Side-chain recognition between a nanobody and tRNA 2-thiouridine synthesizing protein A

The target was tRNA 2-thiouridine synthesizing protein A from Gammaproteobacteria: MNNDQQEKTGVSIMNSDETGSVTIDTTGMRCPMPLLKLKQALNTIRAGECIQLVSTDAGSQRDIPAFIAMTNHELKQQCEREGEYRFWVIKGDAV

The starting binder was a nanobody: DVQLVESGGGLVQPGGSLRLSCVASGFTFSSYGMGWVRQAPGKGLEWVSYIDTDGLRLYADSVEGRFAISRDNAKNTLYLQMNRLKPEDTAVYYCAKEYDSDYYYEDPFAPIAGQGTQVTVSS

The predicted pose of the binder on its target:
């Protein structure tokens, strides 16, 4: 399926898998910007689809889980390597 | 058109408190996250705080524990309670509306819409 319209975003796309997942690169940004970019990206995908958020802000390790805990979204996995923090978030149903 | 009117700034001594207000119109206030940004003399914009539609509150490290963001959806008003103010908090403060989430080509916050309110912390 051709998704050319999705490629015109101002969001940095690093890698995505074949299920329509996207990677949102917020490296260099400080809180609350990684969270805001994640919220924006989540509103562009369907329930069950996945976003990988990449951040270099250590505060994201508290802010992203705290945000997801207040939503129907699922934080599938998170990790840290060499100052980068990655979060895999599955979009939940809106209500 | 979106209109945001900030107020509540003033001159205060270090350690003092101020409460900023931002009255919003031109959009469904309860449907959007809101934030505060500030611009110190000769500096760029700095994010201060954010509140979403479900009550999640976030703060810049420099204000965590001293500032408290809140909103009253019935009054279309965003607030920032600023305590233990320091000279480095001196800035023009603007409220900002989170942008429409269906259009991710843009910055997540809409451009500054108000004139801002001056906060000056000086002994």
């Amino acid at each position: 399926m051709n998704n050319d319209q999705q490629e015109k975003t101002g969001v940095s796309i690093m890698n995505s898998d074949e299920t329509g997942s996207v990677t949102i690169d917020t490296t260099g940004m400080r809180c609350p910007m990684p969270l805001l970019k994640l919220k924006q990206a989540l509103n562009t995908i369907r329930a069950g689809e996945c976003i990988q958020l990449v951040s270099t802000d250590a505060g994201s390790q508290r802010d992203i889980p705290a945000f997801i805990a207040m939503t129907n979204h699922e934080l599938k996995q998170q990790c840290e390597r060499e100052g980068e923090y990655r979060f895999w978030v599955i979009k939940g149903d809106a209500v | 058109d979106v209109q945001l009117v900030e107020s509540g700034g003033g001159l205060v001594q270090p350690g003092g408190s101020l409460r900023l207000s931002c009255v919003a119109s031109g959009f469904t206030f309860s449907s959007y996250g809101m934030g505060w940004v500030r611009q110190a003399p000769g500096k760029g914009l700095e994010w201060v705080s954010y509140i979403d539609t479900d009550g999640l509150r976030l703060y810049a490290d420099s204000v965590e524990g001293r500032f408290a963001i809140s909103r009253d959806n019935a009054k279309n008003t965003l607030y920032l309670q600023m305590n233990r103010l320091k000279p480095e908090d001196t800035a023009v403060y603007y409220c900002a509306k989170e942008y429409d989430s269906d259009y991710y080509y843009e910055d997540p916050f809409a451009p500054i819409a108000g004139q801002g309110t001056q906060v000056t912390v000086s002994s």

The site was largely helical. It combined a nonpolar stretch of the target, including P32, M33, L35, L36, F67 and M70, with the charged or polar K37, K39 and Q40. At the start, binder W47, Y50 and L58 gathered around target P32, and L56 in the binder's CDR2 loop lay against target F67 and M70. From CDR3, Y104 met target Q40 and T44, while P108 and F109 shared target L36. Numbering is sequential along each chain and follows no antibody scheme. All the complexes described here were modeled, and the outcomes drawn from them are predictions, not measurements.

The first variant combined G55D in CDR2 with Y104D in CDR3 and scored about level with the start, which remained the running best. G55 had made no lasting contact, whereas Y104 had rested on target Q40 and T44. The variant could not be placed reliably, so the contacts do not explain why losing the ring cost so little.

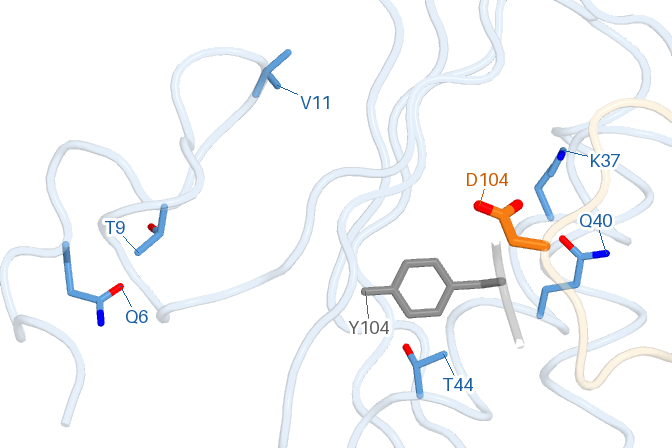
Y104D is shown near target K37, Q40 and T44, with the old side chain gray, the new one orange and target residues blue. Dashes in these pictures mark polar contacts in a single prediction; some don't hold up in repeat predictions, and the text doesn't count them.

Pairing Y104G with P108I gave a variant that scored below the start. It removed the tyrosine ring and replaced a proline that had touched target M33, L36 and K37. Both swaps could have loosened CDR3, but the pose was uncertain and neither can be blamed alone.

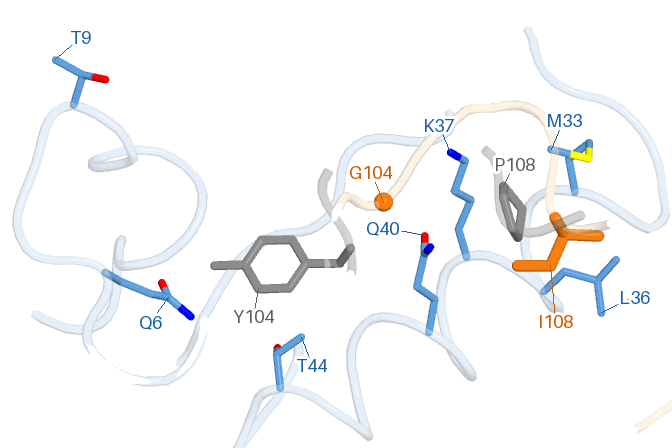
P108I and Y104G are shown with target M33, L36, K37, Q40 and T44.

With D54N and L56F, both in CDR2, the binder scored above the start and became the running best. Phenylalanine kept the leucine's contacts with target F67 and M70 and extended them to L35 and A66, as might be expected of a broad ring on a nonpolar patch. N54 only grazed target M70, where aspartate had had no steady partner. Nearby, binder W47 traded target M33 for C31, and binder Y50 stopped packing against target K39. The ring seems the likelier source of the gain, though the swaps were not separated.

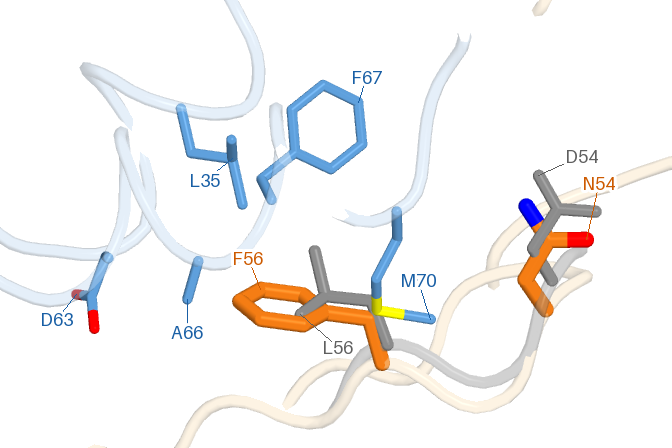
L56F and D54N are shown with target L35, A66, F67 and M70.

Y50A, at the edge of CDR2, scored below the running best. Tyrosine had leaned on target L36, but alanine reached nothing consistently, and binder F109 lost L36 as well. The backbone hydrogen bond between binder E106 and target K37 also disappeared. A new salt bridge from binder D52 to target K39 apparently could not compensate.

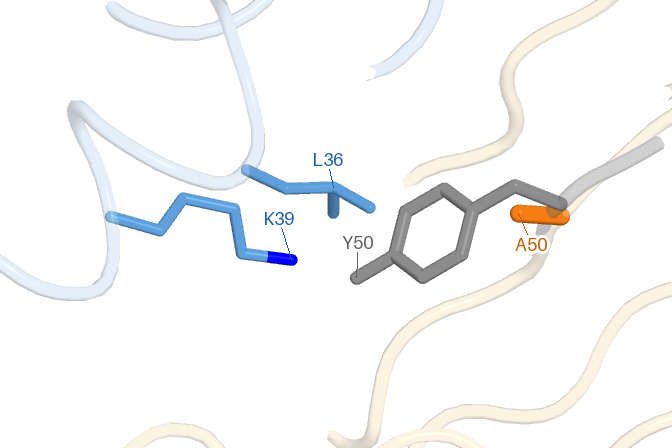
Y50A is shown beside target L36 and K39.

The single CDR2 swap T53E scored far above the running best and was carried forward. Threonine had made no steady contact, whereas the longer, negatively charged glutamate formed a salt bridge with target K39. That lysine also gained a hydrogen bond from binder Y50, along with packing and a salt bridge from binder E98. The large gain probably reflected this whole network around the lysine's positive charge.

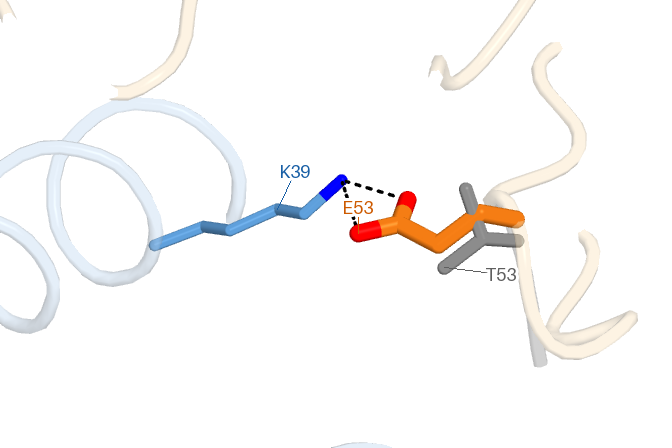
T53E is shown with target K39, the old binder laid onto the new pose.

A variant carrying Y50N and P108W scored below the running best. N50 touched target P32 in place of the tyrosine's packing on L36 and hydrogen bond to K39. W108 lay on target P32 and L36, where proline had covered M33 and L36. The binder shifted, and its D52 displaced E98 as a partner of target K39. Either the shorter reach at 50 or the bulk at 108 could have disturbed the fit.

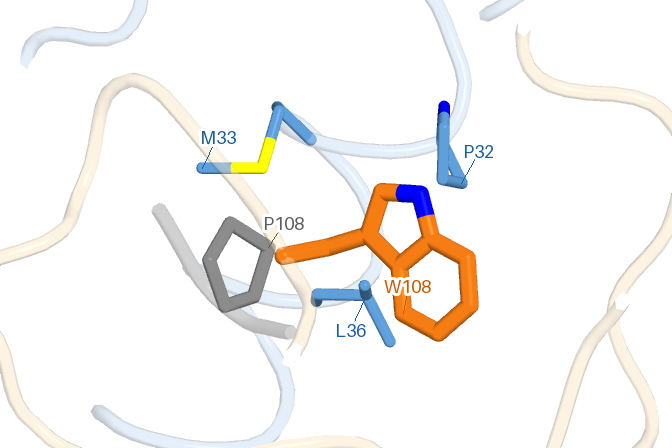
P108W is shown with target P32, M33 and L36, the old binder laid onto the new pose.

When L58V, at the end of CDR2, was joined by E98R, at the base of CDR3, the design scored far below the running best. Valine retained target C31 and D63 but lost the leucine's hold on P32 and L35. Arginine gave up the salt bridge to target K39 and found no steady partner, and the pose moved. Thinner nonpolar packing and a positive charge near the lysine may both have contributed.

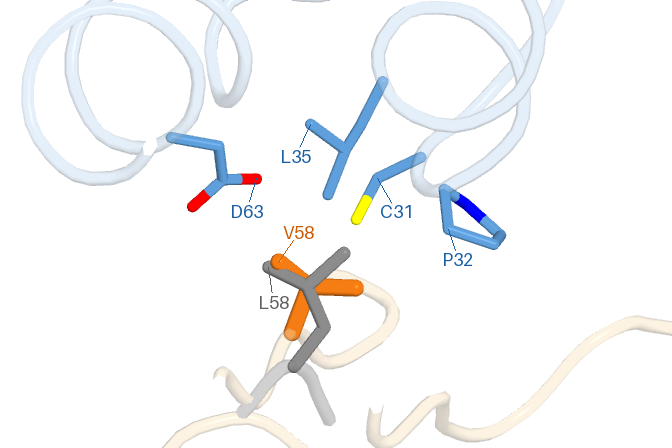
L58V is shown with target C31, P32, L35 and D63.

E53W together with the CDR3 swap E106T scored about the same as the running best and was not kept. Tryptophan lost the salt bridge to target K39, although binder D52 formed one. T106 gave up the glutamate's contact with target Q6, kept the backbone hydrogen bond to K37 and added hydrogen bonds to Q40. These gains, with closer contact between binder N54 and target M70, may have offset the loss.

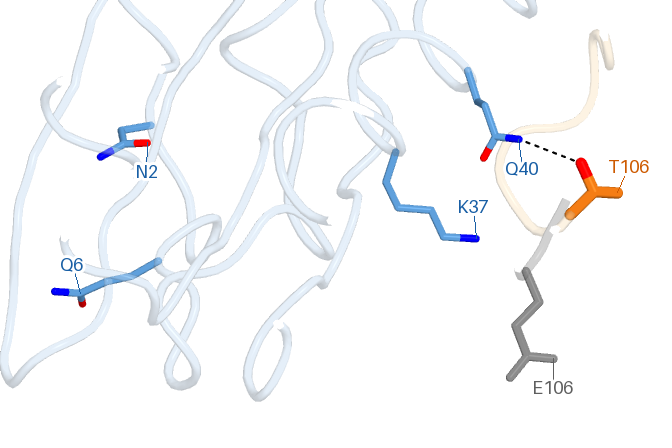
E106T is shown with target Q6, K37 and Q40.

The CDR3 swaps E98Q and D107Y scored below the running best. Glutamine, similar to glutamate in shape but uncharged, lost the salt bridge to target K39 and merely brushed L36. Position 107 made only glancing contacts before and after. The binder shifted and shed hydrogen bonds to target K37, K39 and Q40, which suggests, without isolating it, a role for the charge at 98.

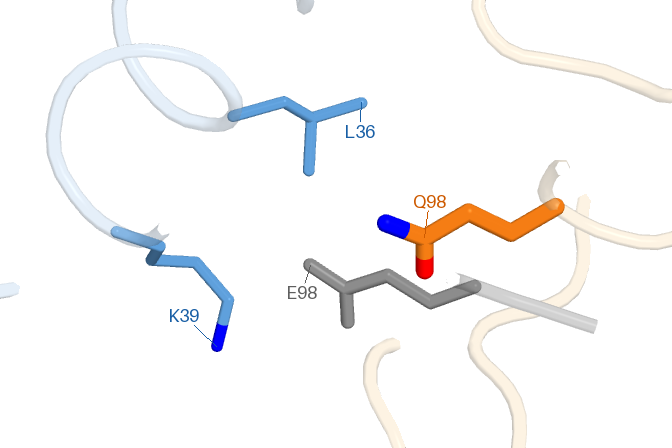
E98Q is shown beside target L36 and K39.

Combining F56S with Y59L, just past CDR2, left the binder scoring far below the running best. Small, polar serine hardly reached target M70, where the ring had spanned L35, A66, F67 and M70. Position 59 skimmed target C31 with either side chain, so the uncovered patch is the more plausible cause.

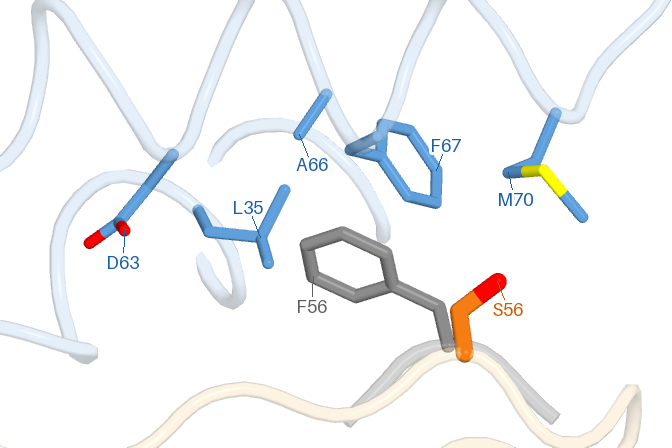
F56S is shown with target L35, A66, F67 and M70.

The variant with F56I and D107S also scored far below the running best. D107 had only grazed target M1 and Q6, while F56 had been broadly engaged. Branched isoleucine may be a poor substitute for a flat ring despite being nonpolar, but no dependable pose emerged to support that reading.

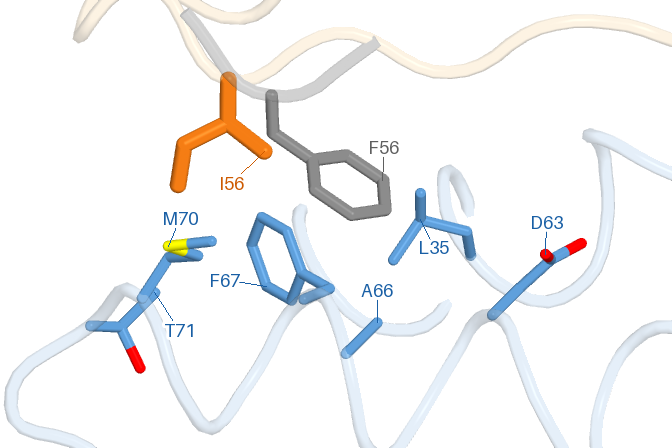
F56I is shown with target L35, A66, F67, M70 and T71.

On its own, E53L scored below the running best. Leucine could not form the salt bridge to target K39 and made no other steady contact, and binder E98 no longer packed against that lysine. Unlike the variant containing E53W, this one gained no replacement bonds, which may explain their different outcomes.

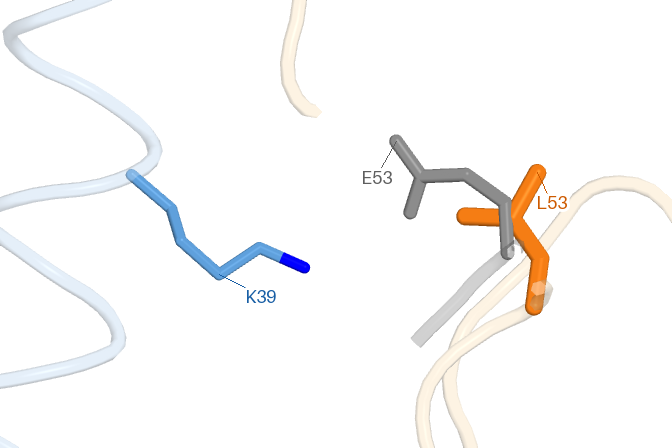
E53L is shown beside target K39.

F56D paired with D107R scored far below the running best. The variant had no trustworthy pose, so its new contacts are unknown. A carboxylate would be costly to bury against target L35, F67 and M70, where the ring had been, though the charge reversal at the lightly engaged position 107 may also have mattered.

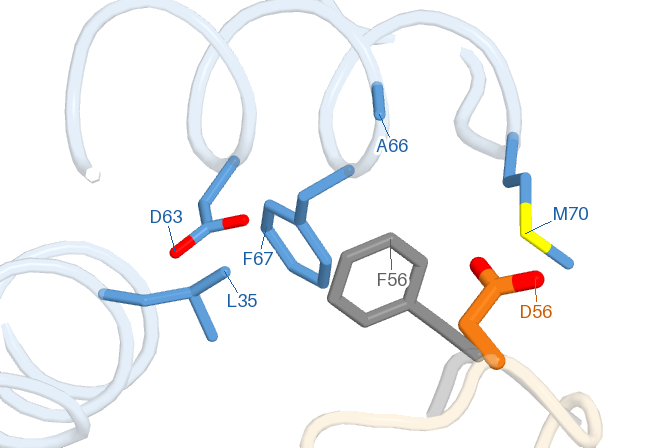
F56D is shown with target L35, D63, F67 and M70, the variant laid onto the earlier design's pose.

With F56T as its only swap, the binder scored far below the running best. Threonine held on to target F67 but lost L35, A66 and M70. Elsewhere, binder E98 stopped packing on target K39, and binder S101 gained a hydrogen bond to target N43. Here, replacing the ring was by itself enough for a large drop in predicted binding.

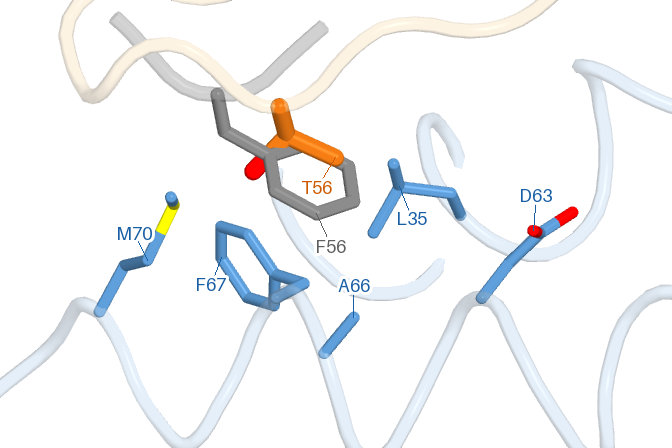
F56T is shown with target L35, A66, F67 and M70.

D102G and P108V, both in CDR3, scored above the running best and were carried forward. Valine kept the proline's contacts with target M33 and L36 and added K37. G102 lightly touched target N43, where aspartate had made no lasting contact, and binder D107 gained a backbone hydrogen bond to target Q40. The loop may have settled more closely on the helix, through either swap or both.

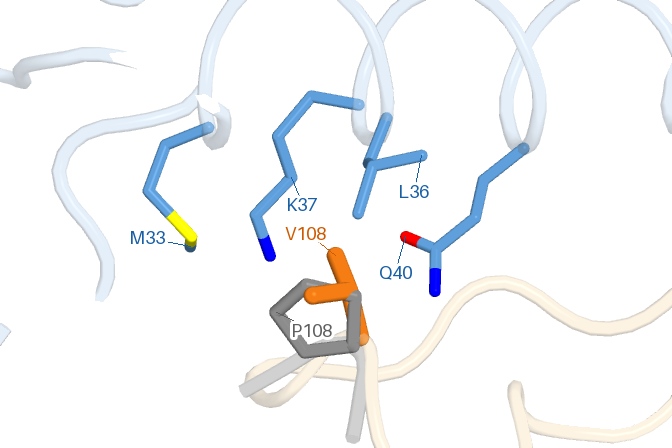
P108V is shown with target M33, L36, K37 and Q40.

Y59K with F109L scored about even with the running best and was not retained. Lysine lost the tyrosine's faint contact with target C31, while leucine rested on target L36 as phenylalanine had. The pose shifted, and CDR3 seemed to trade like for like: S101 and G102 gained backbone hydrogen bonds to target Q40 and K37, respectively, as binder Y104 and Y105 lost contacts with them.

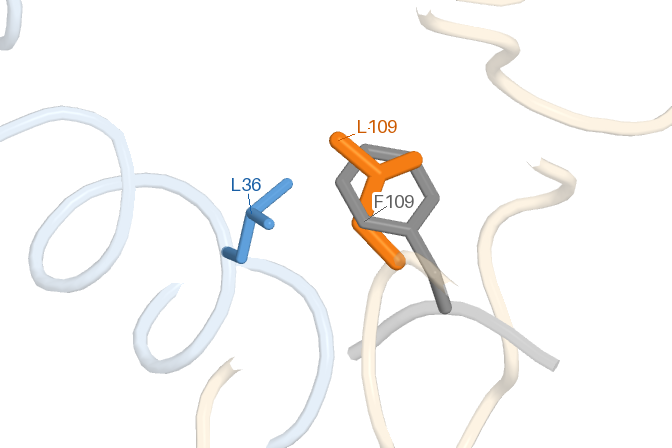
F109L is shown beside target L36.

The best design overall carried T53E, D54N, L56F, D102G and P108V. It scored far above the start, and its interface was predicted with confidence. Its sequence was: DVQLVESGGGLVQPGGSLRLSCVASGFTFSSYGMGWVRQAPGKGLEWVSYIDENGFRLYADSVEGRFAISRDNAKNTLYLQMNRLKPEDTAVYYCAKEYDSGYYYEDVFAPIAGQGTQVTVSS

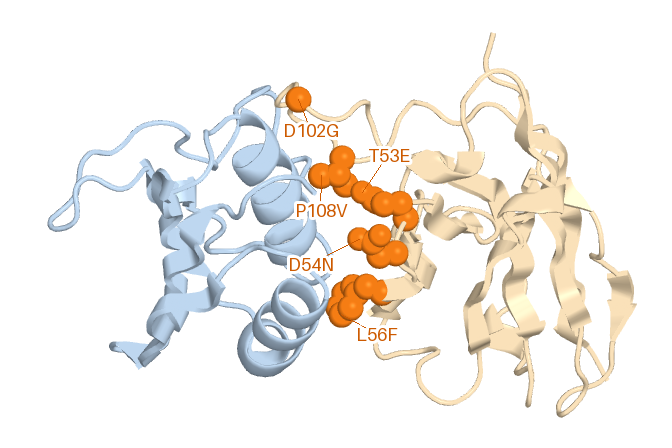
The final complex is shown with the target pale blue, the binder pale orange and the side chains that differ from the start as orange spheres.

For this target, the predictions favored an aromatic ring at binder position 56, with phenylalanine spanning target L35, A66, F67 and M70. Beside it, binder W47 and L58 covered the surface around target P32. They also favored glutamates at 53 and 98 and a tyrosine at 50, all converging on target K39. In CDR3, the preferred design placed a compact valine at 108 and a nonpolar side chain at 109 against target L36, with Y104 packing and backbone hydrogen bonds engaging target K37 and Q40.

The predictions argued most strongly against small or polar residues at 56, and isoleucine and aspartate there also fared badly in paired swaps. They disfavored shortening Y50 or removing an acidic partner of target K39, and a substitute salt bridge from binder D52 was generally not enough to repair such losses. On the weaker evidence of paired swaps, valine at 58, arginine at 98 and tryptophan at 108 are also best avoided.